Changing a nanobody against a DUF3658 domain-containing protein

The target, a DUF3658 domain-containing protein from Azorhizobium: MIGMEMDDLILASCHDRWQKVAMVIVKVMEKTGELGERGAEAAIATRIEALADAGRLAAAGDLKDWRHSEIRLAR

The starting nanobody, numbered sequentially along the chain: QVQLQESGGGLVQAGGSLRLSCAASGSNFRSLRVGWYRQAPGKEREFVAAISNGESPDYADSVKGRFTISRDNAKNTVYLQMNSLKPEDTAVYYCAVVDIDGSFEIYWGQGTQVTVSS

Structure prediction before any mutation:
């Protein structure tokens, strides 16, 4: 499948409780088969920022420092 | 640095069961997300199951209801109980770990062969 479904995979990996962005990223990579592929986590992190900017996710911390931030589904 | 030791693979008839083990050392085990992947000849590696401390396990649709992943923090080991095995489950099974709270490095085991005969 061509990667236009990335945002759906991200949203499907999120909860309405706070969770580490790193956990969401690894769960997405599990679904895409990209675990261990160079650059895959940065691409996912970029889409997470876009989803948060669009109001689909809430963020705690600076998403540009995704190793130290959290997200949840927006309510 | 994380070191992984996989075991438990083998030959089994369809309908049978196997239990895979992945023992991890060299890091804080409780911070690791441990997963199982498999790769059949000529196919891409695919996700099977993963477990993190404090969360419900995740499973690929193709194994839900048949496979169970669990962890034993006292032994630094993750298990994959595989029941109702089918010939299409034949593959090399790999353990992989990610230290979610650390450097986000991903470590792979060397793999263990599972062969399911009809």
């Amino acid at each position: 499948m061509i990667g236009m479904e990335m945002d759906d995979l991200i949203l499907a990996s999120c909860h309405d409780r706070w969770q580490k962005v790193a956990m969401v990223i690894v769960k997405v990579m599990e679904k895409t088969g990209e675990l261990g592929e160079r650059g895959a986590e940065a691409a996912i992190a970029t889409r997470i920022e876009a989803l948060a900017d669009a109001g689909r996710l809430a963020a705690a911390g600076d998403l540009k420092d995704w190793r130290h931030s959290e997200i949840r589904l927006a309510r | 640095q994380v070191q992984l030791q996989e075991s438990g693979g083998g030959l089994v008839q369809a309908g049978g069961s196997l239990r895979l083990s992945c023992a991890a050392s060299g890091s804080n085990f409780r911070s690791l997300r441990v997963g199982w992947y498999r790769q059949a000849p000529g196919k891409e590696r695919e996700f099977v199951a993963a477990i993190s401390n404090g969360e419900s396990p995740d499973y690929a649709d193709s194994v839900k209801g048949r496979f169970t992943i669990s962890r034993d923090n006292a032994k630094n080991t993750v298990y994959l109980q595989m029941n109702s095995l089918k010939p299409e489950d034949t593959a090399v099974y790999y353990c992989a770990v990610v230290d979610i709270d650390g450097s986000f490095e991903i470590y792979w085991g060397q793999g263990t062969q599972v062969t399911v005969s009809s």

Every structure and binding effect described here was predicted by computation, not measured.

The first variant made the change A50->E in the binder's CDR2, where alanine grazed target E30. The calculation strongly disfavored it. Glutamate only brushed target K27 and E30, and binder R33 lost contact with K27. An added acid beside E30 was probably unwelcome, and the starting design remained the incumbent.

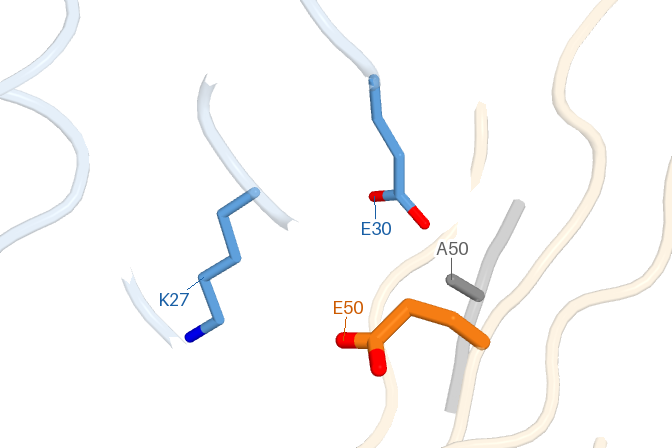
A50->E beside target K27 and E30, with the old side chain gray, the new one orange and target residues blue. The close-ups each come from a single predicted structure, whose polar contacts are dashed; some don't hold up in repeat predictions, and the text doesn't count them.

Next came R33->A, I100->Y and S103->Y. In CDR1, R33 lay against target M23, V26 and K27 and formed a salt bridge with E30. In CDR3, I100 touched target A22, M23 and V26, and S103 grazed R67. Predicted binding was far weaker. No reliable pose emerged, so there were no new contacts to interpret.

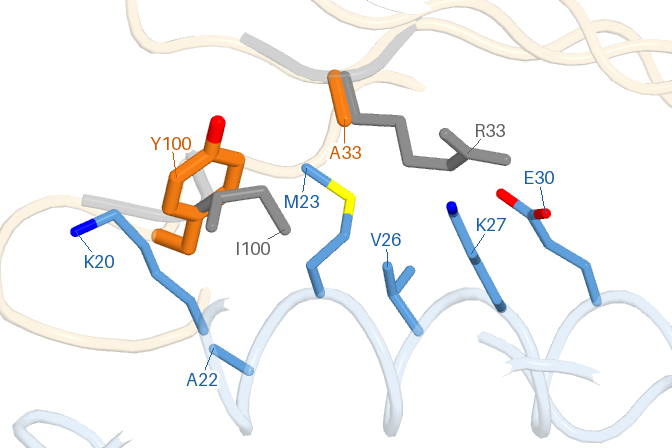
R33->A and I100->Y, laid onto the earlier pose, near target A22, M23, V26 and E30.

Another variant combined R33->N and I100->A with S52->V, at a CDR2 serine that brushed target M23. It was heavily disfavored by the calculation. Its placement was also uncertain; shortening two side chains that covered target M23 and V26 may have removed too much support.

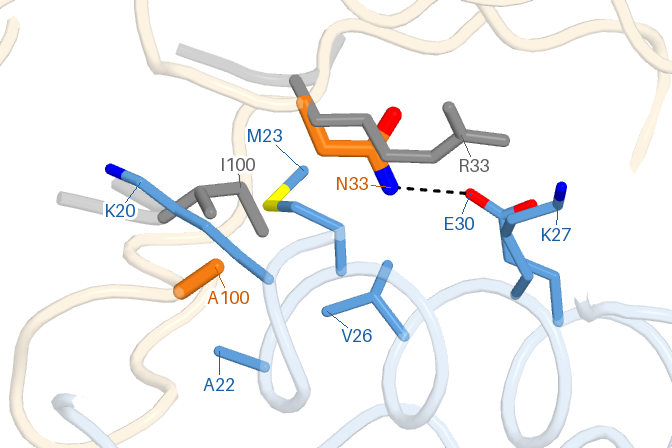
R33->N and I100->A near target A22, M23, V26 and E30.

R33->F alone replaced the arginine that bridged to target E30. This variant was predicted to bind more weakly. The ring met target V26 and E30 but left M23 and K27, and it could offer E30 no polar partner, a plausible cost.

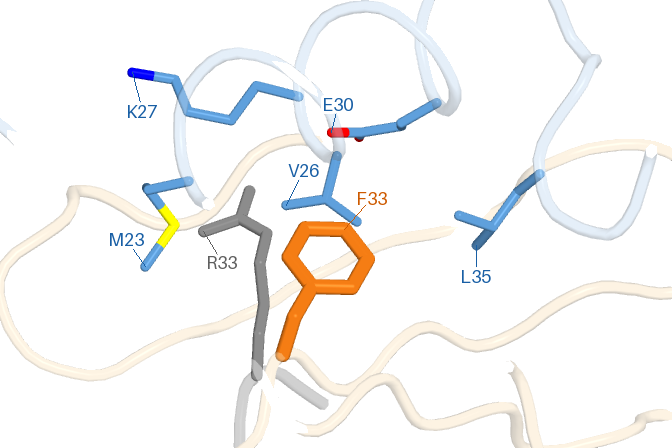
R33->F among target M23, V26, K27, E30 and L35.

R33->Q was then joined by S103->E, near target R67, and I106->S, at a CDR3 isoleucine resting on target L35. The calculation went strongly against the trio. Without a dependable pose, the loss could not be traced to any one change.

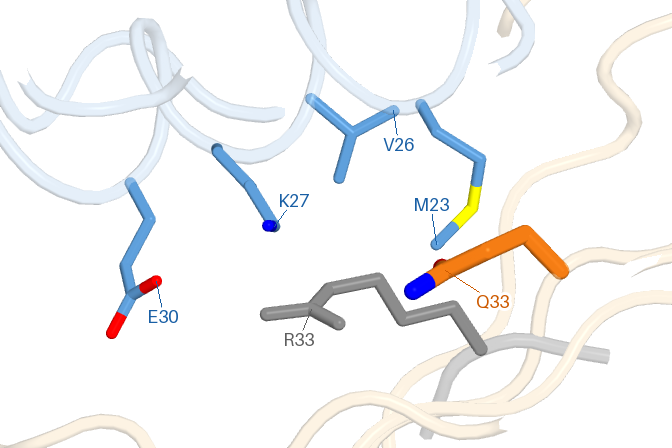
R33->Q near target M23, V26, K27 and E30.

R33->Y and I100->L, both over target M23 and V26, came with D101->T, which replaced a CDR3 aspartate paired with target K20. Binding was predicted to be much weaker. Y33 kept M23 and V26, L100 lost V26, and T101 just reached target R67 and H68. Salt bridges to target E30 and K20 vanished, as did binder E55's to K27, which together probably mattered.

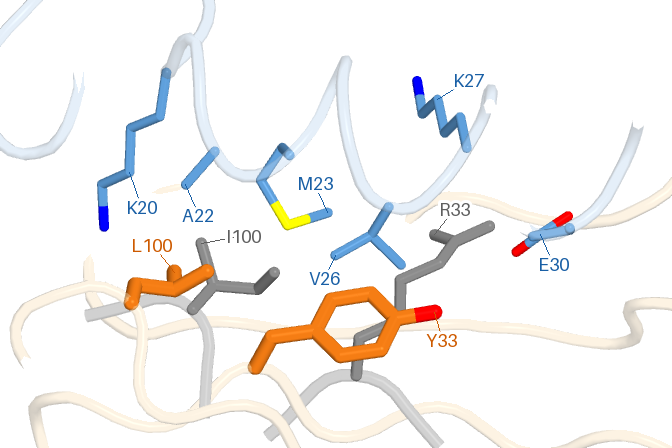
R33->Y and I100->L near target K20, A22, M23, V26 and E30.

S52->Y put a large ring where serine had skimmed target M23. The calculation was essentially indifferent, and the incumbent stayed. Tyrosine made fuller contact with M23, apparently for no net benefit.

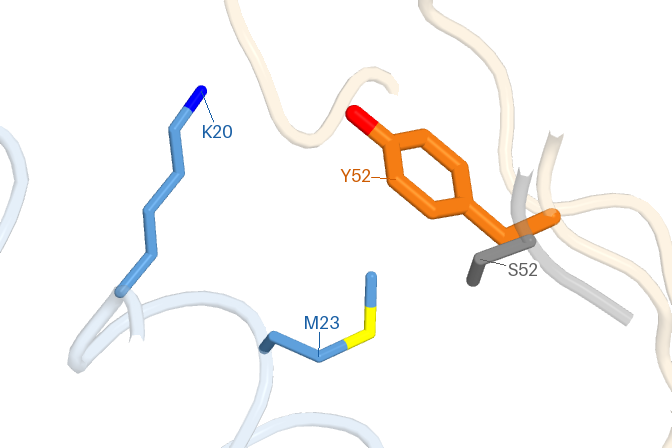
S52->Y near target K20 and M23.

S52->Q altered the same lightly engaged serine. The calculation disfavored it. Glutamine also settled against target M23, so the contacts did not explain why it fared worse than tyrosine.

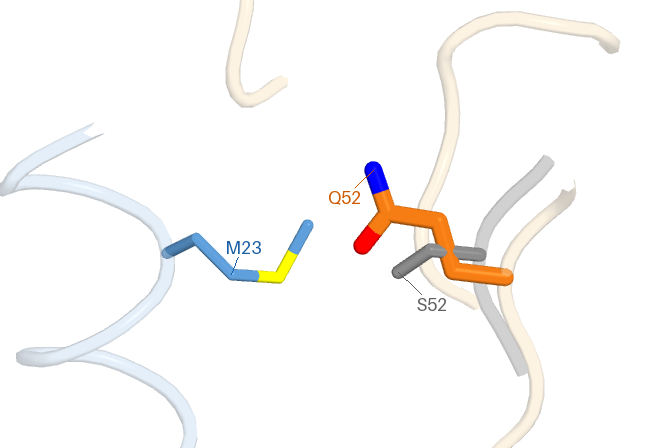
S52->Q beside target M23.

R33->K kept the positive charge facing target E30. Weaker binding was predicted. Lysine retained that salt bridge and the contacts with target M23 and V26, though not K27. Charge alone seemed insufficient; arginine's broader, flatter end may have covered this surface better.

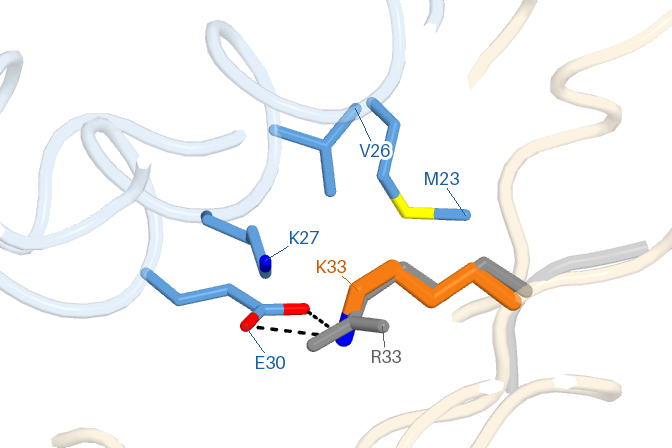
R33->K among target M23, V26, K27 and E30.

D58->G removed a CDR2 acid that sat near the similarly charged target E30. Predicted binding was about unchanged, and the change was not kept. Glycine made no lasting contact, while binder G54 and E55 gained hydrogen bonds to target R17, H15 and Q19. Any repulsion relieved was perhaps small, or offset by a looser backbone.

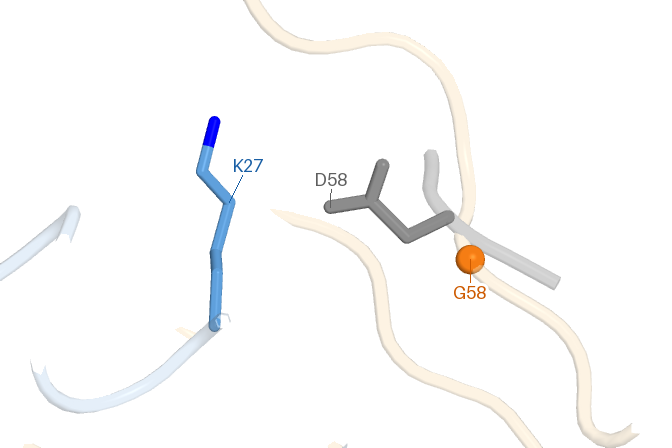
D58->G with target K27.

The following variant carried D58->E, near target E30, with R33->T and I100->V, over target M23 and V26. It was strongly disfavored by the calculation. E58 gained a salt bridge to target K27 but remained near E30, T33 held only V26, and V100 lost V26. Thinner coverage of the target helix likely outweighed the new ion pair.

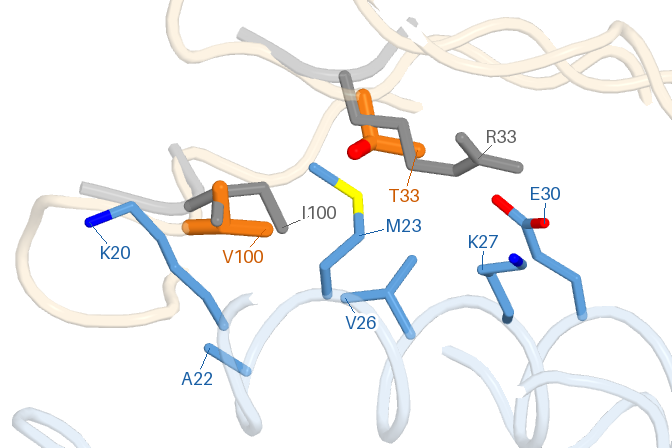
R33->T and I100->V near target A22, M23, V26, K27 and E30.

R33->W, at the partner of target E30, was tried with S52->G, beside target M23, and I106->F, against target L35. The combination was predicted to bind more weakly. W33 spanned target V26, E30 and L35, G52 still grazed M23, and F106 touched L35 and G36. Framework residue W108 lost L35, possibly crowded out by the added rings.

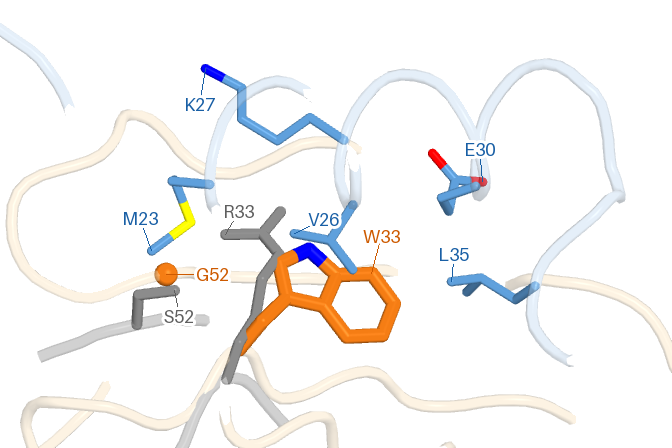
R33->W and S52->G near target M23, V26, E30 and L35.

R33->W appeared again, now with G54->E, at a CDR2 glycine lacking any stable target contact, and I106->T, against target L35. The calculation favored this variant, which became the incumbent with all three changes. W33 covered target V26, E30 and L35 and hydrogen-bonded to E30. E54 formed a salt bridge with target K20, and T106 touched L35 and G36 and hydrogen-bonded to the G36 backbone. Satisfying these polar groups while keeping nonpolar coverage probably helped, although no single change could be credited.

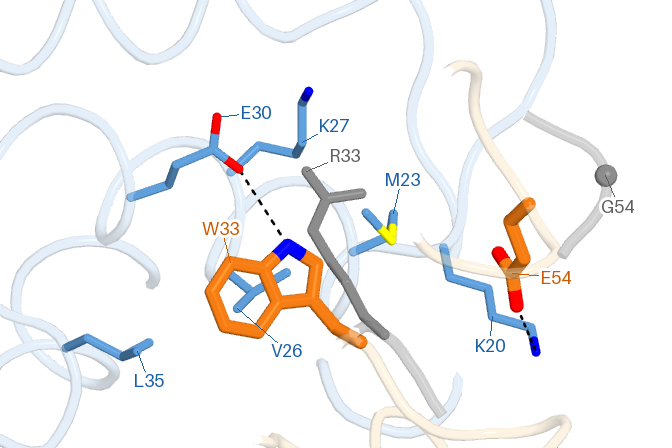
R33->W and G54->E near target K20, V26, E30 and L35.

On this new incumbent, F104->I replaced a CDR3 ring nestled among target A22, I25, V26, M29, E41 and W66. Far weaker binding was predicted. Isoleucine reached only A22 and W66, suggesting that this largely hydrophobic pocket needed the ring's size and shape.

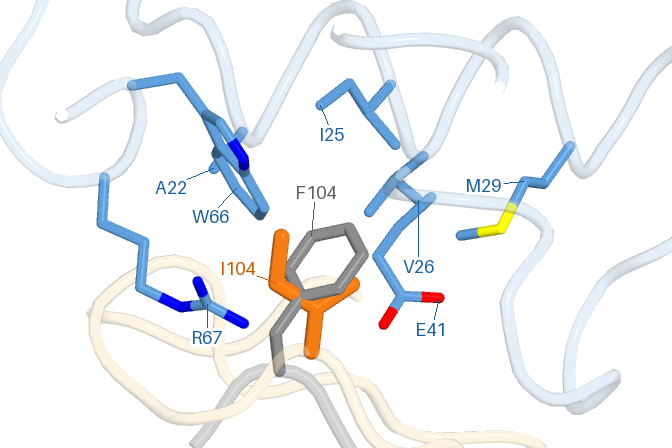
F104->I among target A22, I25, V26, M29, E41, W66 and R67.

I100->V, D101->E and T106->P then altered CDR3 residues that respectively touched target A22, M23 and V26, paired with K20, and bonded to the G36 backbone. The set was disfavored by the calculation. The pose shifted: V100 kept A22 and gained a backbone hydrogen bond to target R67, E101 merely brushed R67, and P106 touched only L35. Losing D101's bridge to K20 and the bond to G36, which proline cannot donate, may have contributed.

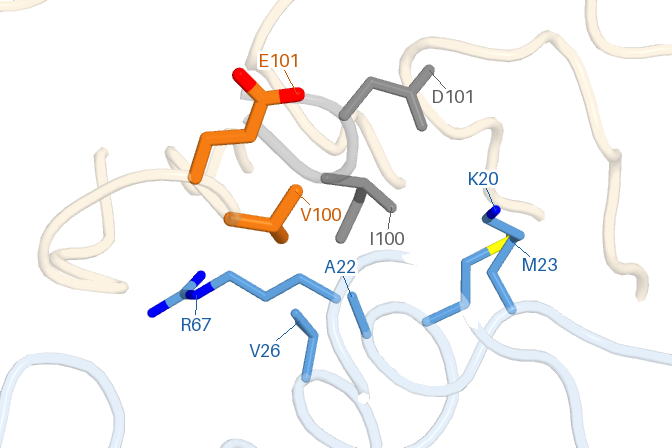
I100->V and D101->E near target K20, A22, M23, V26 and R67.

T106->Q changed the threonine that touched target L35 and G36 and bonded to the G36 backbone. This variant was predicted to bind more tightly and became the incumbent. Glutamine kept the hydrogen bond but gave up the close nonpolar contacts, while binder W33 gained target M23. The longer side chain may have reached the backbone in a way that let the binder sit better.

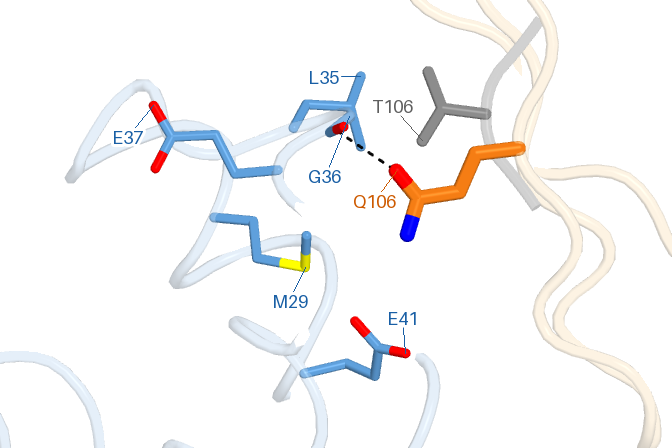
T106->Q near target M29, L35, G36, E37 and E41.

S103->K lengthened the serine that grazed target R67. The calculation disfavored it by a wide margin. Lysine found no steady partner, binder Q106 traded its bond to target G36 for contact with L35, and binder Y37 lost L35. The bulkier residue may have unsettled CDR3.

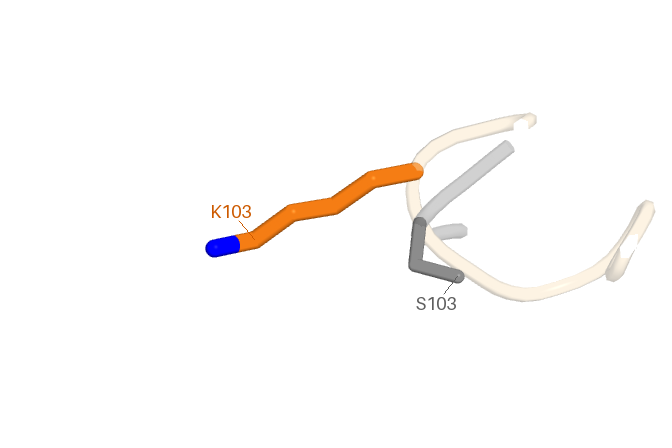
S103->K, with the old binder laid onto the new pose and no target residue close enough to draw.

S103->I placed a branched, uncharged residue at that same serine near target R67. It was predicted to bind much more weakly. Isoleucine still only grazed R67, so the contacts offered no explanation, though both substitutions were consistent with the loop needing a small residue here.

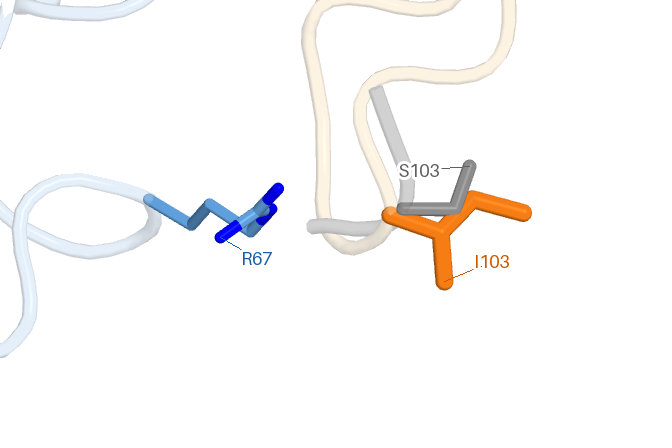
S103->I beside target R67.

The best design overall carried R33->W, G54->E and T106->Q. It had a confidently modelled interface and was predicted to bind far more tightly than the start.

Its sequence: QVQLQESGGGLVQAGGSLRLSCAASGSNFRSLWVGWYRQAPGKEREFVAAISNEESPDYADSVKGRFTISRDNAKNTVYLQMNSLKPEDTAVYYCAVVDIDGSFEQYWGQGTQVTVSS

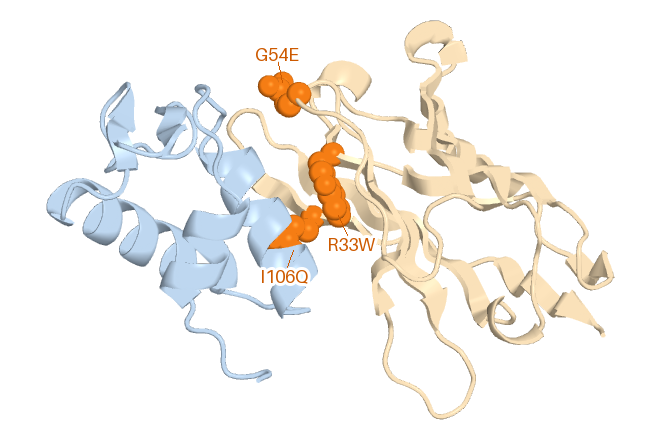
The final complex, with the target pale blue, the binder pale orange and side chains that differ from the start as orange spheres.

The predictions favored a binder that covered the target helix from A22 to E30 with large nonpolar side chains. F104 filled the pocket between that helix and target W66, and V98 and I100 covered target V26, A22 and M23. W33 combined a broad ring with a hydrogen bond to target E30, though it was favored only alongside E54 and T106. Framework F47 met target E30, while Y37 and W108 held target L35.

Around this core, the favored design placed acids opposite the target's lysines, with E54 and D101 at K20 and E55 at K27. At binder position 106, the calculation preferred glutamine, bonded to the backbone of target G36. It argued against shrinking F104, enlarging S103 or adding an acid at position 50 near target E30. Combinations that shortened I100 or put a small residue at 33 were also disfavored, and extra contact with target M23 from position 52 brought no predicted gain.